User: I have a nanobody designed against a plasmid stabilization system protein from Cyanobacteriota.

Target: MNTQYLPSFIKDLKALKSTPVFEPIQALVFEEIPNLTKFEDIANLKKLKGYENAYRIRLGDYRIGVVFDGETVTFYRVIHRKEFYRYFP

Starting design: EVQLLESGGGEVQPGGSLRLSCAASGSTSDFDQQSWYRQAPGKQREWVSTIFEGGDTFYAESVKGRFTISRDNAKNTLYLQMSSLRAEDTAVYYCARQREYDSSSLSGADYWGQGTLVTVKP

A model of the two together, with the target as the first chain:
């Protein structure tokens, strides 16, 4: 499955380098998701109400904001659940 | 479009070093990321490392501290410097590029090389 990563996502991910969640998030976004054939097979995926192509992926206390256009998953943000909905979409 | 060709694979003893190269040709502008992946026989493809346009690098935990990703934009070449090699590093290594999303382009798709074999003798 095709993937893209916005500069905002990369900035968010860099900020997590010293946390226990950093390695699971890296493995998810760079290995597991790109190796899937169907978008709906992503674990803990939920469509955001009121938006056409925006979804969140839950990993522990963090949320990953993505947009799917039918071909490519674009990673927008990775933010703690307490702040995520303030900044994504 | 773009074509990717890996080189530098071979046999090495445990603890040894190799440097992989990935030469790109064709339309090489507008790429956000360049990556290395590997696949051992009978296993799923495993992510190794990624370098982004801004120079930020990321590594799988299994290679962190032993492998270094780099690029030479003038030569359109991606590198993977591998050191302290172990038997579990034996795999076919692939480079990949992801084109920056452009709503006017059909190919937001990843581009892949054909691979180069690295064998670390037991």
């Amino acid at each position: 499955m095709n993937t893209q990563y916005l500069p905002s996502f990369i900035k968010d991910l860099k900020a997590l380098k010293s946390t226990p969640v950093f390695e699971p998030i890296q493995a998810l976004v760079f290995e597991e998701i790109p190796n899937l054939t169907k978008f709906e097979d992503i674990a803990n995926l939920k469509k955001l109400k009121g938006y056409e192509n925006a979804y969140r992926i839950r990993l522990g206390d963090y949320r990953i904001g993505v947009v799917f256009d039918g071909e490519t998953v674009t990673f927008y943000r990775v933010i703690h659940r307490k702040e995520f909905y303030r900044y994504f979409p | 479009e773009v074509q990717l060709l890996e080189s530098g694979g071979g046999e090495v003893q445990p603890g040894g070093s190799l440097r992989l190269s990935c030469a790109a040709s064709g339309s090489t502008s507008d790429f956000d990321q360049q990556s290395w992946y590997r696949q051992a026989p009978g296993k799923q493809r495993e992510w190794v490392s990624t370098i982004f346009e801004g120079g930020d690098t990321f590594y799988a935990e299994s290679v962190k501290g032993r492998f270094t990703i780099s690029r030479d934009n003038a030569k359109n070449t991606l590198y993977l410097q591998m050191s302290s090699l172990r038997a579990e590093d034996t795999a076919v290594y692939y480079c990949a590029r992801q084109r920056e999303y452009d709503s006017s382009s059909l190919s937001g798709a990843d581009y892949w090389g054909q691979g180069t074999l690295v064998t670390v003798k037991p």

How does it sit?

Model: All structures and binding effects described here are computed predictions, not measurements. Numbering runs sequentially along each chain, without an antibody scheme.

The binder's CDR2 residues Phe52 and Phe58, with framework Trp47, cover a largely hydrophobic patch around target Ile10 and Phe30. CDR3 follows the target's N-terminal strand at Thr3 and Gln4. This design starts as the running best.

User: What about the binder replacements Phe52 to Arg and Asp110 to Gly?

Model: Phe52 rests against target Tyr5, Ile10 and Phe30, while CDR3's Asp110 grazes target Met1, Asn2 and Thr3. The pair comes out far behind in the prediction, with no reliable placement. Burying a charge among hydrophobic side chains is a plausible cause.

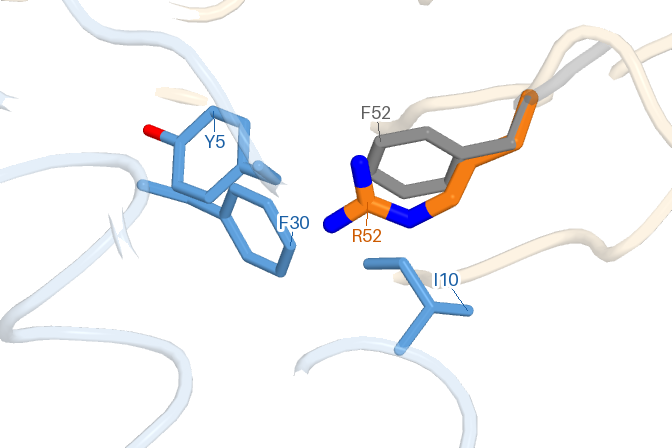
Phe52 to Arg is overlaid on the earlier pose, old side chain gray and new orange, with target Tyr5, Ile10 and Phe30 in blue. Throughout, dashed lines are the polar contacts of just the one model drawn; some don't hold up in repeat predictions, and the text doesn't count them.

User: And Phe52 to Ile with Asp56 to Gly?

Model: Near Phe52's patch, CDR2's Asp56 touches target Ile10 and forms a salt bridge with target Lys14. This round falls far behind the running best, and its pose is uncertain. Losing the ring and the charge together may leave CDR2 too little grip.

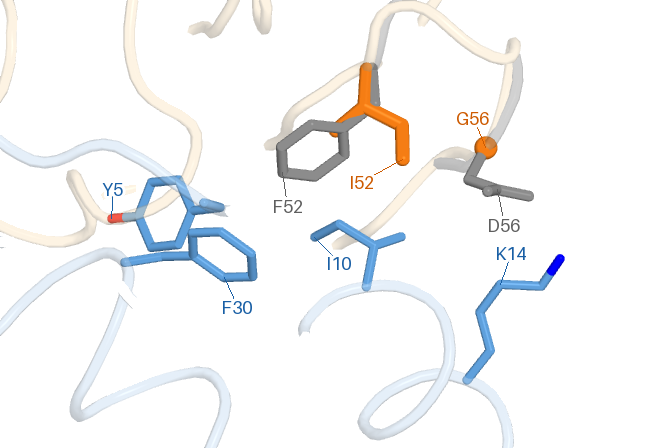
Phe52 to Ile and Asp56 to Gly are overlaid on the earlier pose beside target Tyr5, Ile10, Lys14 and Phe30.

User: How about Phe58 to Leu and Arg99 to Gly?

Model: Phe58 nestles among target Ile10, Leu13, Lys14, Phe22, Gln26 and Phe30, and the backbone of CDR3's Arg99 hydrogen-bonds to target Gln4. The prediction puts the variant far behind, without a dependable pose. Leucine may underfill the space between the helices, while glycine may loosen CDR3.

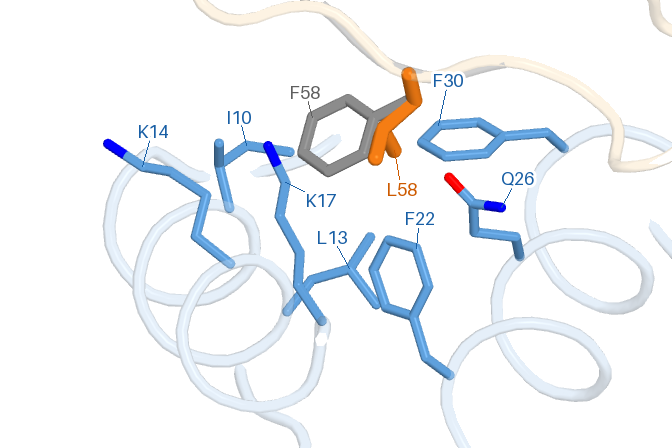
Phe58 to Leu appears on the earlier pose among target Ile10, Leu13, Phe22 and Phe30.

User: What of Phe52 to Tyr with Gln98 to Asn?

Model: Phe52 meets target Tyr5, Ile10 and Phe30, and CDR3's Gln98 hydrogen-bonds to the target's Thr3 backbone. This lands far behind, with no clear docking. The added hydroxyl may fit poorly in a nonpolar spot, and asparagine may fall short of the strand.

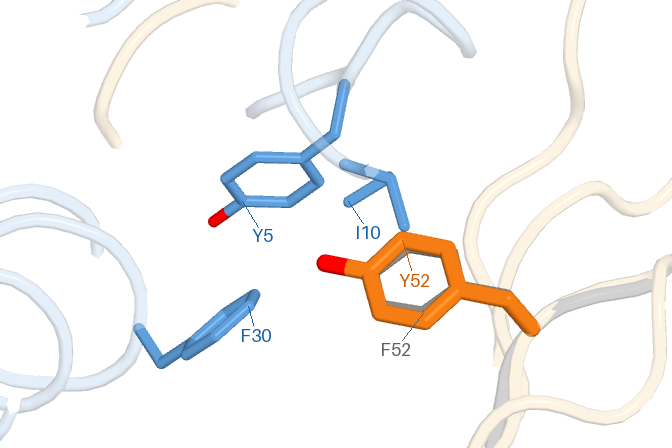
Phe52 to Tyr is placed on the earlier pose beside target Tyr5, Ile10 and Phe30.

User: And Phe52 to Arg with Tyr59 to Arg?

Model: Phe52 covers that same patch, while CDR2's Tyr59 bonds through its backbone to target Gln26. The variant trails by a wide margin and cannot be placed reliably. Arginine could in principle keep a backbone bond, so suspicion falls more on position 52.

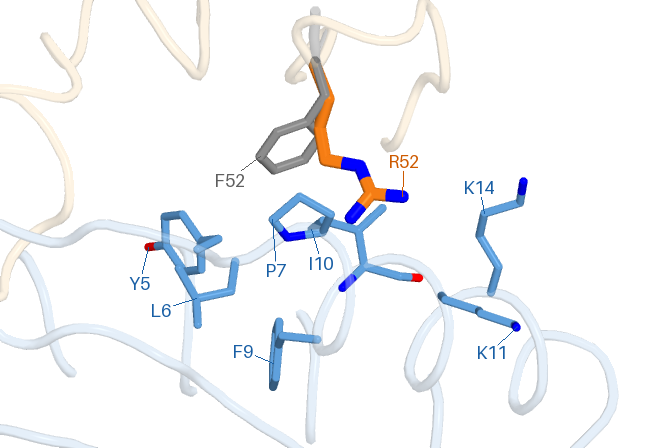
Phe52 to Arg is overlaid on the earlier pose near target Tyr5, Pro7, Ile10 and Lys14.

User: What happens with Ala109 to Ser and Asp110 to Ile?

Model: Both CDR3 residues skim the target's N-terminus, Ala109 at Asn2 and Asp110 from Met1 to Thr3. The round comes out about level, so the running best stays. Ser109 has no lasting contact and Ile110 only brushes target Asn2, suggesting that this edge contributes little.

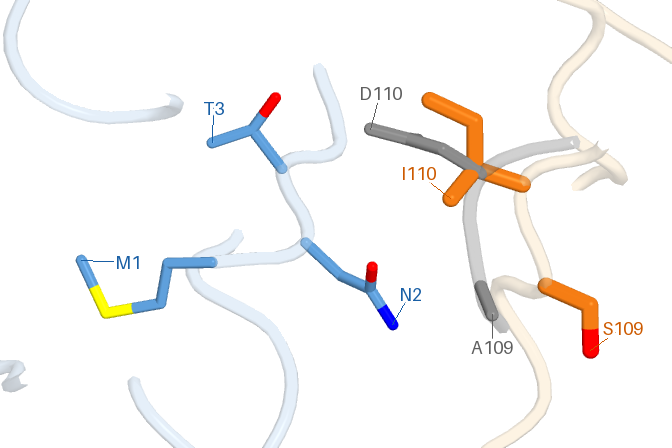
Ala109 to Ser and Asp110 to Ile are shown with target Met1, Asn2 and Thr3.

User: How about Asp56 to Phe and Leu106 to Asp?

Model: Asp56 pairs with target Lys14, and CDR3's Leu106 just reaches target Glu71. The predicted result is far behind, with the pose unresolved. Phenylalanine cannot form the salt bridge, and the new aspartate might repel that glutamate.

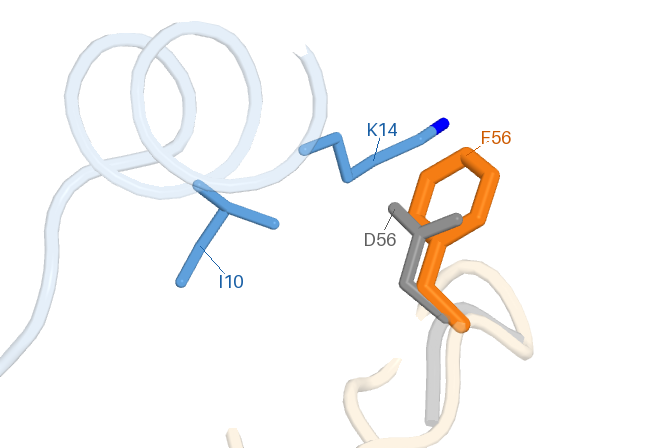
Asp56 to Phe appears on the earlier pose beside target Ile10 and Lys14.

User: And Asp56 to Glu with Thr57 to Glu?

Model: Asp56 contacts target Ile10 and Lys14, and its neighbor Thr57 lightly touches target Lys17. This pair probably comes out behind. Glu56 keeps the Ile10 contact but loses the salt bridge, and Glu57 still only grazes Lys17. The longer side chain at 56 may misplace its charge.

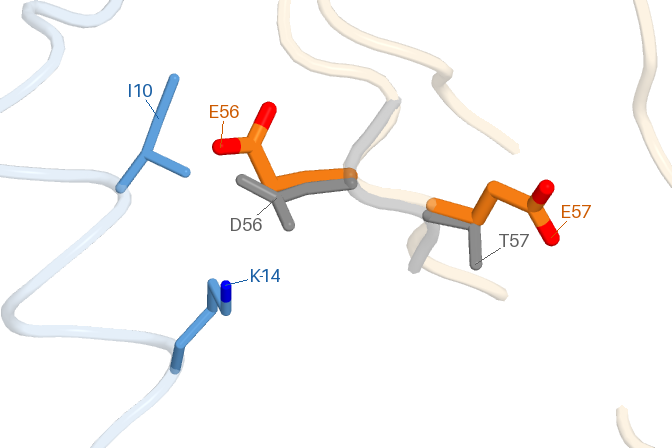
Asp56 to Glu and Thr57 to Glu are shown with target Ile10 and Lys14.

User: What about Gln33 to Tyr and Phe52 to Leu?

Model: CDR1's Gln33 leans on target Tyr5, which Phe52 also touches. The variant finishes far behind, lacking a trustworthy pose. A bulkier residue at 33 and a reshaped one at 52 may disturb their shared fit around that ring.

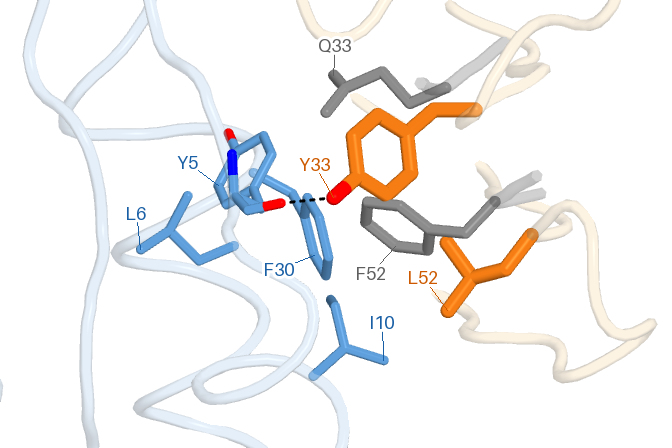
Gln33 to Tyr and Phe52 to Leu are shown with target Tyr5, Leu6, Ile10 and Phe30.

User: And Phe52 to Tyr with Tyr101 to Trp?

Model: Phe52 sits on the hydrophobic patch, while CDR3's Tyr101 lies against target Gln4 and hydrogen-bonds to it and to target Asp69. The prediction leaves this far behind, with no settled placement. Tryptophan lacks tyrosine's hydroxyl, which may matter, but Tyr52 is also suspect because both variants carrying it trail badly.

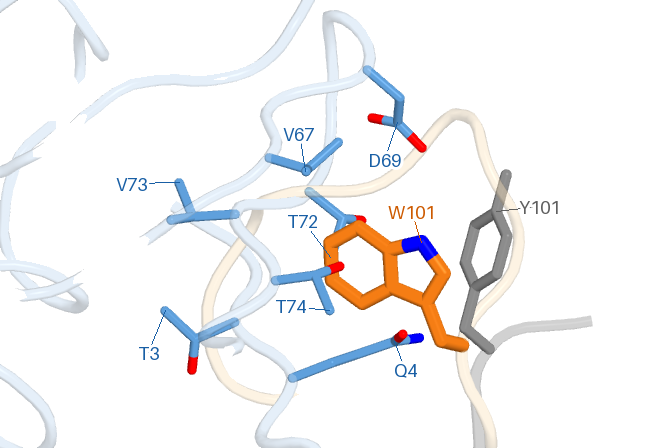
Tyr101 to Trp is overlaid on the earlier pose near target Thr3, Gln4, Asp69 and Thr74.

User: How do Phe52 to Thr and Phe58 to Met fare?

Model: Both rings contact target Ile10 and Phe30. Replacing them puts the design far behind, and its position is uncertain. A small polar residue and a flexible chain probably cannot reproduce their broad hydrophobic surface.

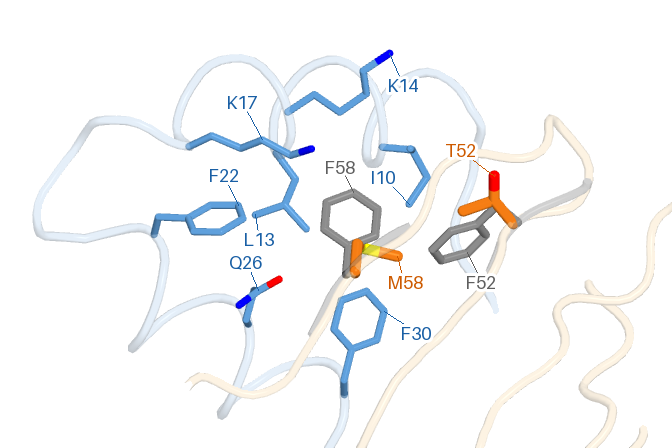
Phe52 to Thr and Phe58 to Met appear on the earlier pose with target Ile10, Leu13, Phe22 and Phe30.

User: What of Phe58 to Ile and Gln98 to Leu?

Model: Phe58 lies between the target's helices, and Gln98 bonds to the target's Thr3 backbone. This round ends far behind, without a credible pose. Branched isoleucine may fit the ring's space poorly, and leucine's side chain cannot hydrogen-bond.

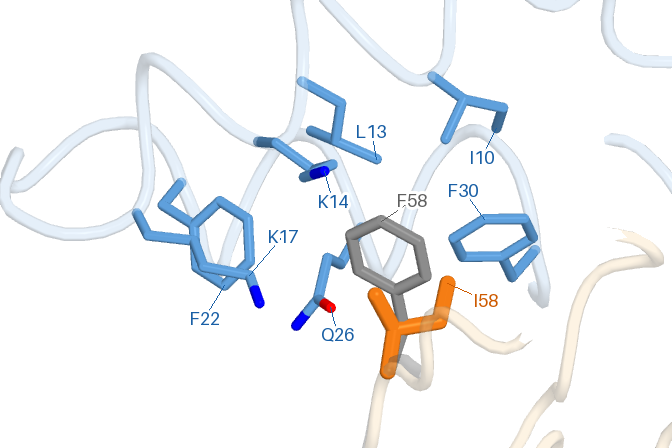
Phe58 to Ile is placed on the earlier pose among target Ile10, Leu13, Phe22 and Phe30.

User: And Gln98 to Arg with Arg99 to Pro?

Model: Gln98 bonds to the target's Thr3 backbone, and Arg99's backbone to target Gln4. The pair comes out far ahead in the prediction and becomes the running best. Arg98 hydrogen-bonds to Thr3, Pro99 keeps the Gln4 bond, and binder Gln33 gains a bond to the target's Tyr5 backbone. Arginine's reach and proline's rigidity may seat CDR3 better along the strand, though their contributions cannot be separated.

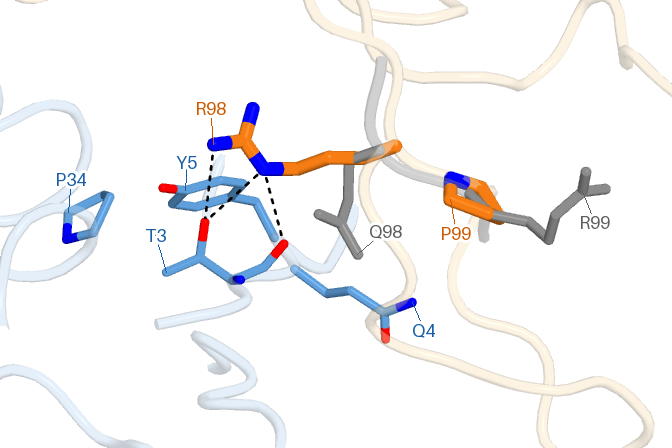
Gln98 to Arg and Arg99 to Pro are shown with target Thr3, Gln4, Tyr5 and Pro34.

User: From there, what about Phe52 to Val and Ser107 to His?

Model: Phe52 still meets target Tyr5, Ile10 and Phe30, and CDR3's Ser107 skims target Asp69. The result is roughly a tie, and neither replacement is kept. Val52 retains only Ile10, which binder Asp56 stops touching. His107 rests against target Gln4, and binder Asp110 gains a backbone bond to target Asn2. These gains may offset the missing ring, or Arg98 and Pro99 may make it less necessary.

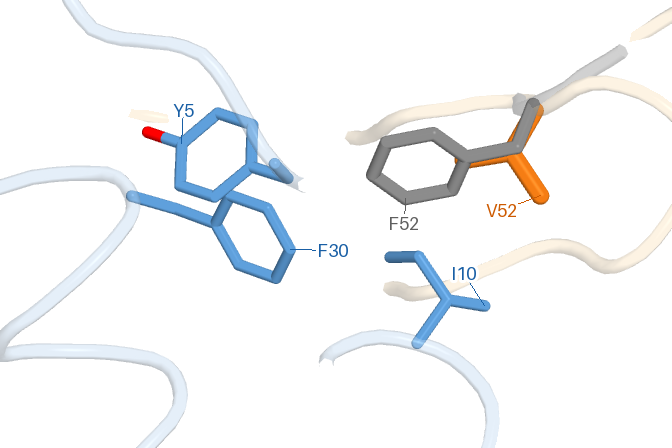
Phe52 to Val is shown with target Tyr5, Ile10 and Phe30.

User: How about Gly108 to Ala and Asp110 to Leu?

Model: In CDR3, Gly108's backbone bonds to target Asn2, and Asp110 lies against the same residue. The prediction is essentially unchanged, so the running best stands. Neither new residue holds a contact. Binder Arg98 trades its bond to target Thr3 for contact with Gln4, and binder Gln33 loses its bond to target Tyr5. The lost interactions appear dispensable here.

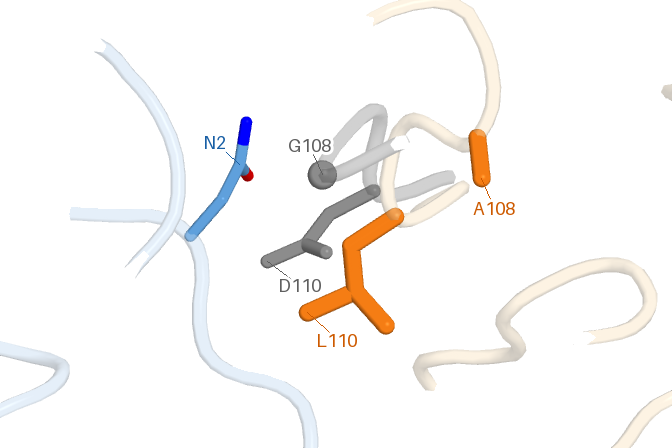
Gly108 to Ala and Asp110 to Leu appear near target Asn2, with the old binder overlaid on the new pose.

User: And Glu100 to Arg with Tyr101 to Leu?

Model: In CDR3, Glu100 brushes target Gln4, while Tyr101 now lies against target Gln4, Leu6 and Thr74. This variant comes out ahead and becomes the running best. Neither new residue touches the target consistently, though binder Gln33 gains a hydrogen bond to the target's Thr3 backbone. The contacts do not readily explain the gain; the loop may settle differently.

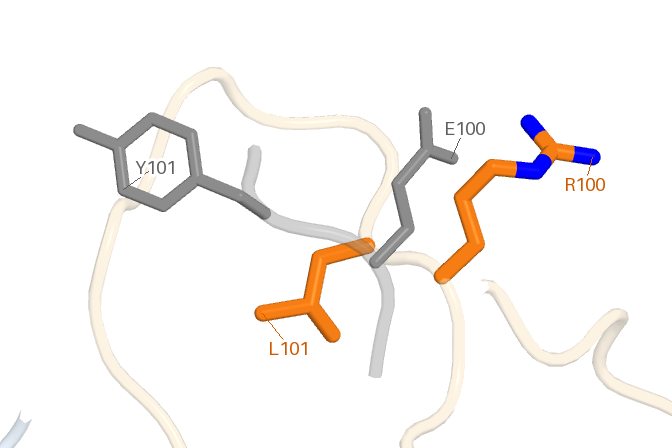
Glu100 to Arg and Tyr101 to Leu are shown with the old binder overlaid on the new pose and no target residue close enough to draw.

User: What about Gln33 to Ala and Asp56 to Glu?

Model: Gln33 bonds to target Thr3 and leans on Tyr5, while Asp56 forms its salt bridge with target Lys14. The pair comes out behind and is not kept. Ala33 has no stable contact, although binder Arg98 now reaches Tyr5. Glu56 touches target Ile10 and Lys14 but again makes no salt bridge. Either lost polar interaction could account for the decline.

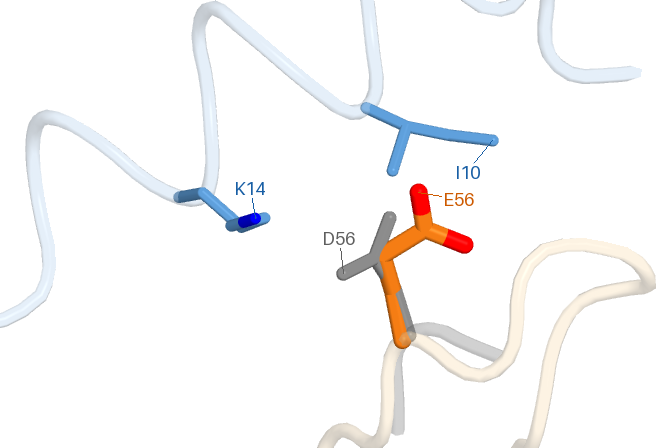
Asp56 to Glu is shown with target Ile10 and Lys14.

User: Which design is best overall?

Model: It carries Gln98 to Arg, Arg99 to Pro, Glu100 to Arg and Tyr101 to Leu: EVQLLESGGGEVQPGGSLRLSCAASGSTSDFDQQSWYRQAPGKQREWVSTIFEGGDTFYAESVKGRFTISRDNAKNTLYLQMSSLRAEDTAVYYCARRPRLDSSSLSGADYWGQGTLVTVKP

It comes out far ahead of the start, with a confidently predicted interface.

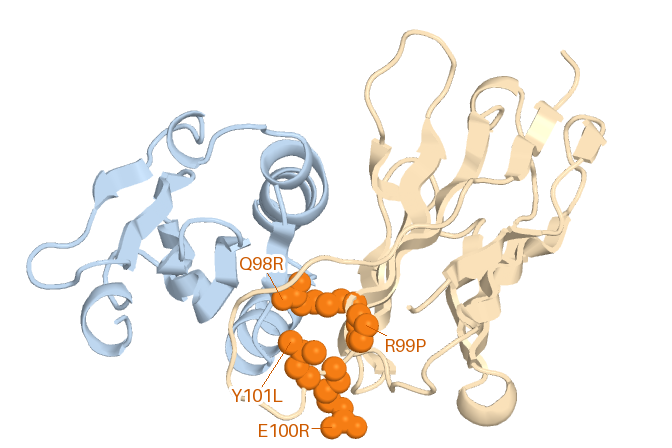
The whole final complex shows the target in pale blue, the binder in pale orange and the side chains that differ from the start as orange spheres.

User: What does this target want from a binder?

Model: The predictions favor hydrophobic cover over target Ile10 and Phe30, supplied by binder Trp47, Phe52 and Phe58. Phenylalanine is the safest choice at 52 and 58, although Val52 is tolerated alongside Arg98, Pro99 and His107. At 56, they favor aspartate, whose salt bridge with target Lys14 is missing in both glutamate variants.

Along the target's strand, they favor hydrogen-bonding side chains at binder Gln33 and Arg98, the latter paired with Pro99. Arg100 and Leu101 help together without steady contact, while positions 108 to 110 accept some variation. The framework adds hydrogen bonds from Tyr37 to target Phe30 and from Arg45 to target Asn35, plus a salt bridge from Lys64 to target Glu23, though no round tests these.

Since all replacements come in pairs, advice on single positions is an inference. With that limit, the predictions favor avoiding charged or polar residues at 52, loss of the ring at 58, and replacements that break the salt bridge at 56.